The site on ribosomal RNA small subunit methyltransferase G poses a mixed chemical problem: its aliphatic side chains lie among lysines, an arginine and a histidine, so a binder has to cover nonpolar surface while accommodating polar and charged groups. The binder here is a helical minibinder of 70 residues. All structures are computed, and every binding outcome is inferred from them without measurement.

Target sequence: MKLLSYIKLLLEWNKTHNLSGNLSLDDLKKQVLASIYPRHKLAPFKTCVDIGSGAGLPAVPLAITFPKSKFYLVEPRLKRVSFLNYIKLKLGLDNVSIFQKRIEECEFKDIDLITSRAVGSLELILELSKDIASKDTNYLLYKSKDYEVKDLKASFAIKKCDFTYVYFNKSARRMDV

Starting binder: NNPSDRAFVRELRKQSADEIRELLATGKPTPEQRATLERQLKILEEDPGISLEDTMKIGAYMGEVYISVQ

Predicted starting complex, target first:
């Protein structure tokens, strides 16, 4: 199963290339489970852009979960991109494309879902993605467990797995009075 | 399968079962959807041999119902 294989590859990569902190096998399992936790609550989507993909959390577990959807992983750092390409090849993730770029350099169109973990504020994410999002675009954000959702008409905001999962349509950025 | 892999699948089964229970508790699923979800819940809780792939497939139906009642 590709999820279990990803966990093992991520553990090996952390042991060989970890420049900060030491994540155990149990920590990595928790992060993978947290990545896919909202999988059943998402509207159908054909395309997803993940902003700041890092070592693949949450995007790689999501791409394994949604093999019929196309995932575009945007990550500027070469070391991270090299690992993501290795994962794509090793696991046969034909629905994943990796872009060594900043998101504002990308020219995506008609994106159904935008995901992000640990990339700045809500306002920054919305600004960075404004040219790739349409009125039908949904956002799934993995915010800190203490994150408070204010002035946003989210479809859901759920505190689980040490995250606050915020899921909303692009047009819901400000509540009407 | 090693004990670590079995533990991961077990936690995923629990996660999916909890989500089905939450959905059923809303009262929003139709009688047909409820019957299917209750059968899936029984499988998740009582079949120790269920694969990771089958666990994920059960979640897909639950997801369809979740969206339909929004």
């Amino acid at each position: 199963m590709k999820l279990l294989s990803y966990i093992k590859l991520l553990l090996e990569w952390n042991k060989t290339h970890n420049l900060s902190g030491n994540l155990s096998l149990d920590d990595l399992k928790k992060q993978v489970l947290a990545s896919i936790y909202p999988r059943h609550k998402l509207a159908p989507f054909k395309t997803c852009v993940d902003i700041g993909s890092g070592a693949g959390l949450p995007a790689v577990p999501l791409a394994i979960t949604f093999p019929k959807s196309k995932f575009y992983l945007v990550e500027p750092r070469l070391k991270r991109v090299s690992f993501l390409n290795y994962i794509k090849l090793k696991l046969g993730l034909d629905n994943v494309s990796i872009f060594q770029k900043r998101i504002e350099e990308c020219e995506f169109k008609d994106i159904d879902l935008i995901t992000s973990r640990a990339v700045g504020s809500l306002e920054l994410i919305l600004e960075l993605s404004k040219d790739i999002a349409s009125k039908d675009t949904n956002y799934l954000l993995y915010k800190s467990k203490d994150y408070e959702v204010k002035d946003l008409k989210a479809s859901f905001a759920i505190k689980k797995c040490d995250f606050t999962y915020v899921y909303f349509n692009k047009s819901a950025r400000r509540m009407d009075v | 399968n090693n004990p670590s892999d079995r533990a991961f699948v077990r936690e995923l089964r629990k996660q999916s079962a909890d989500e089905i229970r939450e959905l059923l508790a809303t009262g929003k699923p139709t009688p047909e959807q409820r019957a299917t979800l209750e059968r899936q819940l029984k499988i998740l809780e009582e079949d120790p041999g269920i694969s990771l792939e089958d666990t994920m497939k059960i979640g897909a139906y639950m997801g369809e119902v979740y969206i339909s009642v929004q």

Each mutant is built on the incumbent, the best design so far, and a replacement is carried forward only if it improves on that design.

The I67E replacement puts an acid in binder helix 3, where isoleucine rests against target K41 and L42. The modelled interaction is essentially unchanged, and the starting design remains the incumbent. E67 meets target P44 instead, while binder D5 gains a salt bridge to target K29 and binder F8 reaches target M1 and L3. These gains may offset the lost isoleucine contacts.

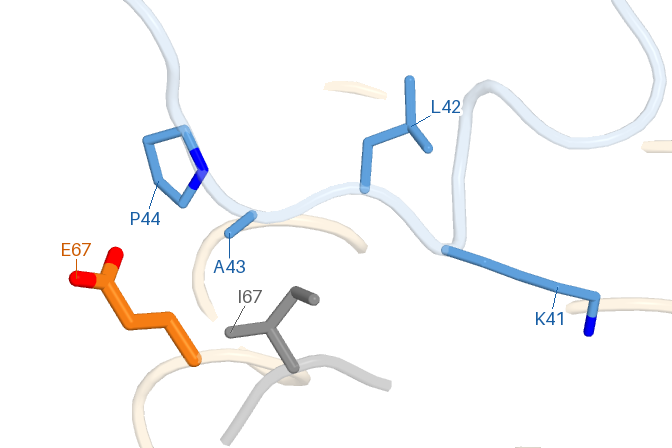
I67E beside target K41, L42, A43 and P44, with the old side chain gray, the new one orange and target residues blue. Throughout, dashed lines are the polar contacts of just the one model drawn; a bond that most other predictions lack is treated as absent in the text.

I67D replaces the same isoleucine, next to target K41 and L42, with a shorter acid. The modelled interaction gets weaker, and no reliable pose emerges. Since glutamate is tolerated, charge alone is an unlikely cause; aspartate's shorter reach or lower helix propensity fits better.

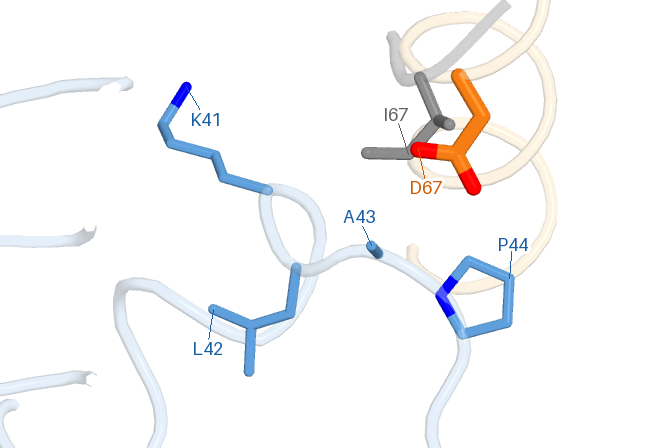
I67D, overlaid on the incumbent's pose, with target K41 through P44.

Binder N2, a loop residue that only grazes target K8, becomes aromatic in N2Y. This is predicted to destabilize the complex greatly. The mutant cannot be placed with confidence, and so marginal an original contact does not explain the size of the effect.

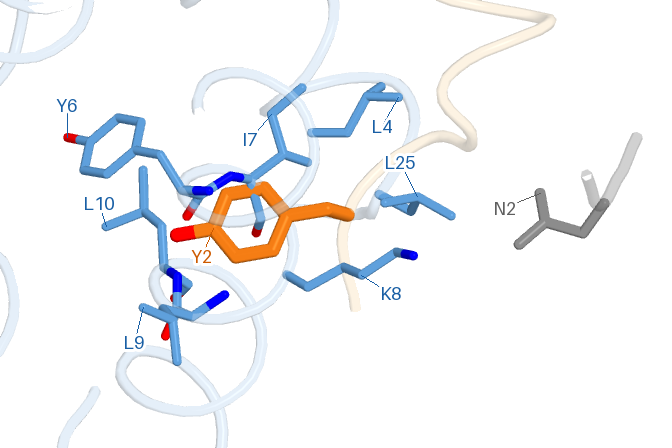
N2Y, superimposed on the incumbent's pose, with target residues including L4, I7, K8 and L25.

G63F adds a ring to binder helix 3, where glycine makes glancing contact with target H40. The modelled interaction becomes much weaker, with no dependable binding geometry. The absence of a side chain may be what lets this helix approach the target closely.

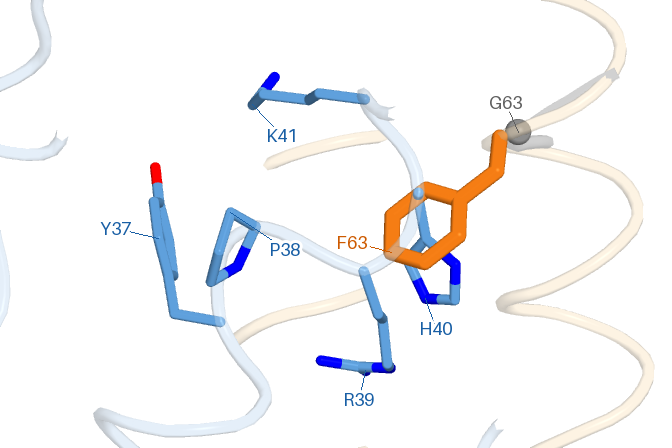
G63F, overlaid on the incumbent's pose, with target Y37 through K41.

Binder D5, in helix 1, lies against target L4 and forms a salt bridge with target K8. The D5W replacement is predicted to destabilize the complex and leaves the pose uncertain. The indole cannot supply the ion pair, and its extra nonpolar surface apparently fails to compensate.

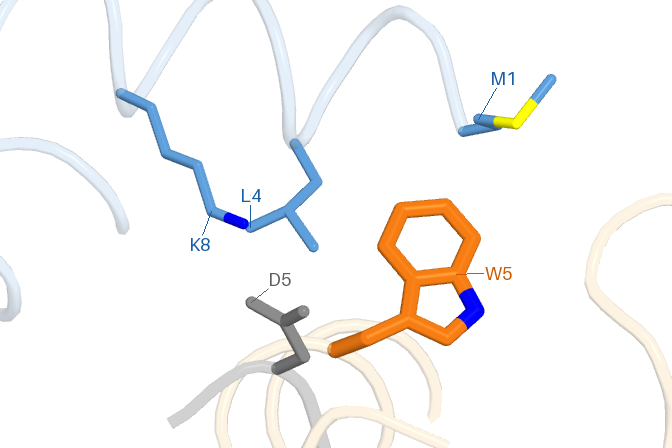
D5W with target M1, L4 and K8.

D5P exchanges that same partner of target L4 and K8 for proline. A weaker modelled interaction results, without a well-defined pose. Proline may perturb the backbone, but loss of the carboxylate is the simplest explanation covering both mutants at this position.

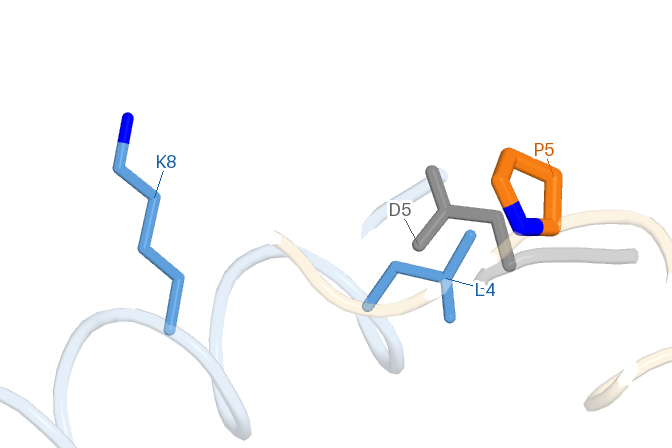
D5P with target L4 and K8.

E53R reverses a charge in binder helix 3, where glutamate contacts target M1. The predicted destabilization is large, and the binder's placement is unresolved. Arginine may be too bulky here, or may be repelled by positive charge around the start of the target chain.

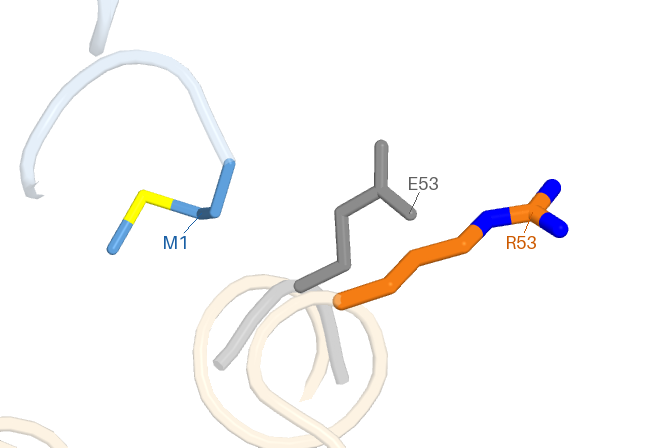
E53R with target M1.

L12A trims a leucine in binder helix 1 that sits against target L33. The modelled interaction weakens, and no trustworthy pose is found. Alanine is probably too short to maintain the hydrophobic contact between the two helices.

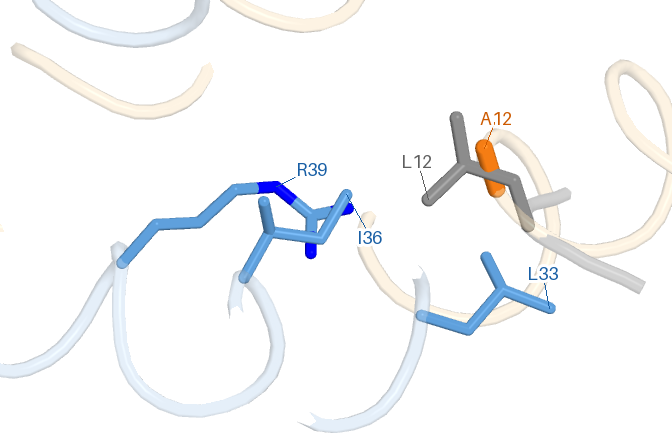
L12A with target L33, I36 and R39.

Y66I puts a branched aliphatic residue in binder helix 3, where tyrosine lies against target K41. The modelled interaction gets weaker, and no secure pose is obtained. Isoleucine lacks both the ring and the hydroxyl that may suit this lysine's surroundings.

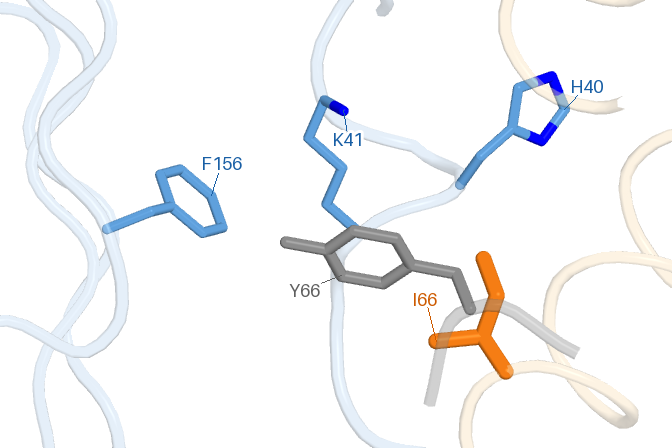
Y66I with target H40, K41 and F156.

Binder Q15, in helix 1, leans on target Y37 and hydrogen-bonds to target R39. Q15R is predicted to destabilize the complex, and its new contacts cannot be assigned reliably. A likely reason is that glutamine can accept a hydrogen bond from the target arginine, whereas a second arginine offers only donors and a like charge.

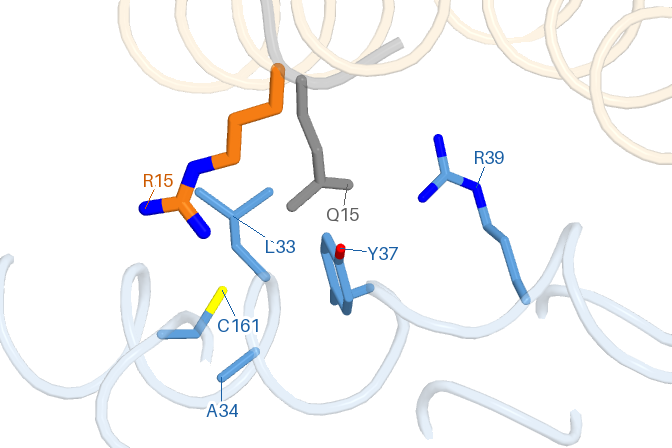
Q15R with target residues including L33, Y37 and R39.

F8E places an acid in binder helix 1, where phenylalanine nestles among target L4, I7, K29, V32 and L33. The modelled interaction gets far weaker, and the pose is indeterminate. Removing the ring and desolvating a carboxylate in this largely nonpolar patch are both probably costly.

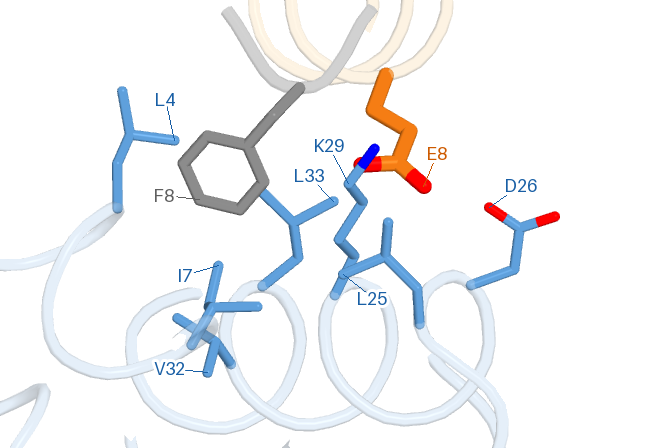
F8E, superimposed on the incumbent's pose, with target residues including L4, I7, K29, V32 and L33.

E53D shortens the binder glutamate that contacts target M1. Predicted stability stays about level, so the starting design is still the incumbent. D53 only brushes the methionine. Taken with E53R, this suggests that charge or modest size matters more here than close packing.

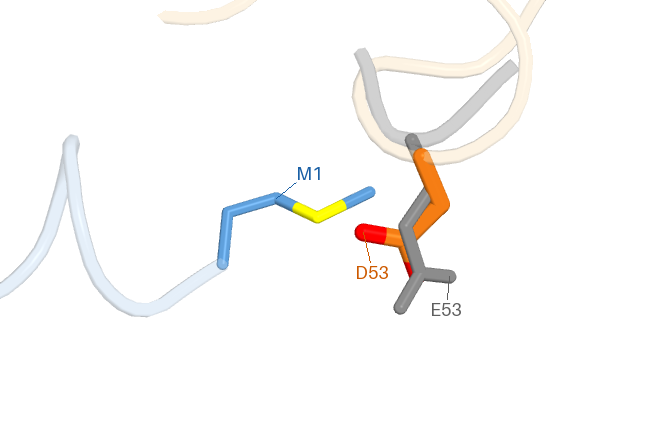
E53D with target M1.

L52N introduces a small amide in binder helix 3, where leucine touches target M1 and L4. The replacement is predicted to stabilize the complex, and this mutant becomes the incumbent. N52 keeps only the M1 contact, but binder F8 extends to target M1 and L3, and binder S16 gains a hydrogen bond to target H40. The smaller residue may let helix 1 settle more closely against the target. The same F8 contacts appear in I67E without net benefit, so they may not suffice alone.

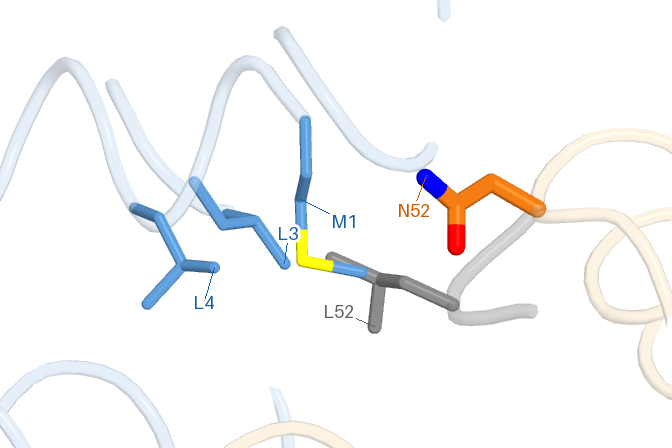
L52N with target M1, L3 and L4.

On the L52N background, M62I substitutes a branched side chain for the methionine of binder helix 3 that lies against target H40. The modelled interaction gets much stronger, making L52N+M62I the incumbent. I62 still contacts H40, and the gains appear in helix 1: binder L12 forms a backbone hydrogen bond with target R39, binder E19 packs against target K41, and binder E22 forms a salt bridge with that lysine. The compact, less flexible isoleucine plausibly seats this stretch of the target better against both binder helices.

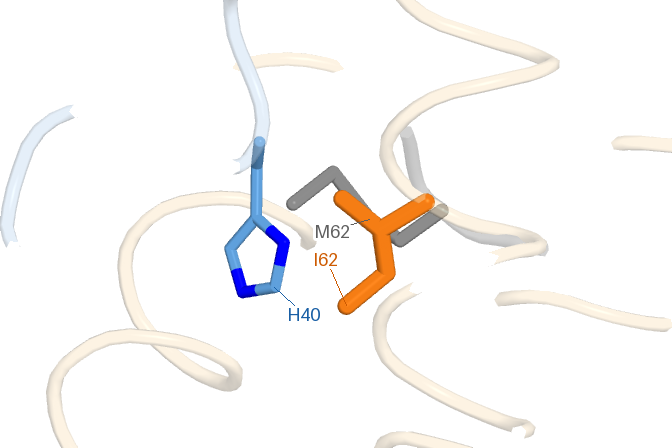
M62I with target H40.

Y66F removes the hydroxyl from the binder tyrosine that rests on target K41. Relative to L52N+M62I, it is predicted to destabilize the complex sharply and is not retained. F66 still touches the lysine, but binder I67 loses a contact with target A43. The hydroxyl, absent from both Y66I and Y66F, may help position the end of helix 3, although the contacts do not fully explain so large an effect.

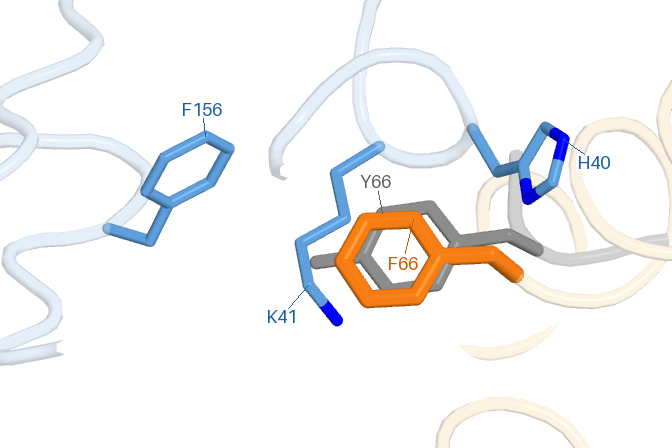
Y66F with target H40, K41 and F156.

I62Y exchanges the incumbent's isoleucine, which contacts target H40, for a tyrosine. A far weaker modelled interaction follows. Y62 keeps the H40 contact and adds a hydrogen bond to target K41, but binder D5 loses its salt bridge to target K29, and binder L12 and S16 lose their hydrogen bonds to target R39 and H40, respectively. The larger ring probably shifts helix 1 relative to the target, at a cost that outweighs the local gain.

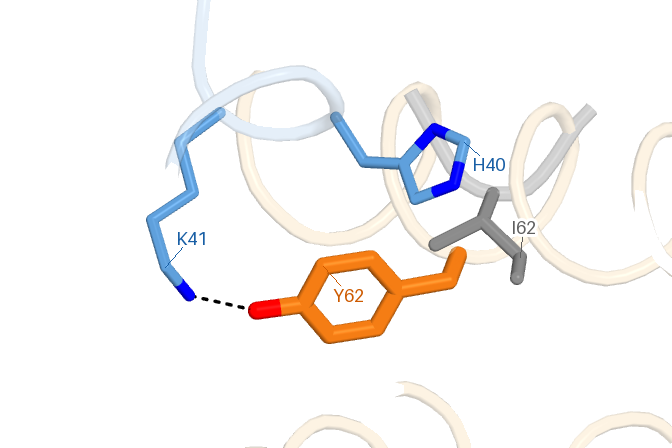
I62Y with target H40 and K41.

The best design overall is L52N+M62I, whose interface is confidently predicted and whose modelled interaction is much stronger than that of the starting binder.

Final binder: NNPSDRAFVRELRKQSADEIRELLATGKPTPEQRATLERQLKILEEDPGISNEDTMKIGAYIGEVYISVQ

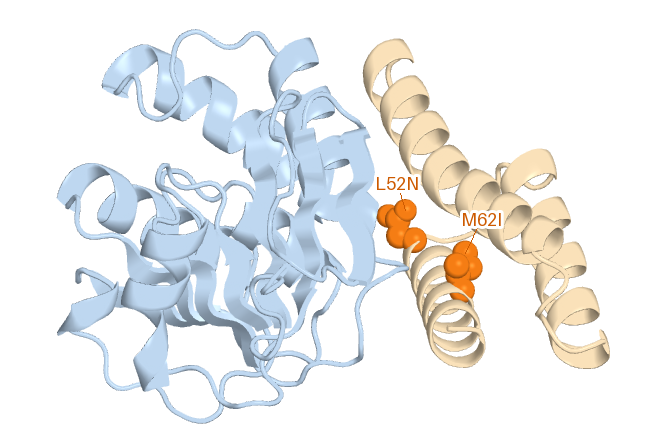
The final complex, with the target pale blue, the binder pale orange and the L52N+M62I side chains as orange spheres.

The predictions favor a binder whose helix 1 covers the nonpolar patch around target L4, I7, V32 and L33 with large hydrophobic side chains, here F8 and L12. Polar partners surround them: binder D5 pairs with target K8 and K29, and the neutral amide of binder Q15 hydrogen-bonds to target R39. Binder S16, E19 and E22 also engage target R39 through K41, although no mutant tests them directly. In binder helix 3, the preferred residues are a small amide at 52, an acid at 53, a compact branched side chain at 62, glycine at 63 and tyrosine at 66, while 67 accepts isoleucine or glutamate. The models disfavor aromatic rings at binder positions 2, 62 and 63, arginine at 15 or 53, an acid at 8, alanine at 12, aspartate at 67, and loss of the D5 carboxylate or the Y66 hydroxyl.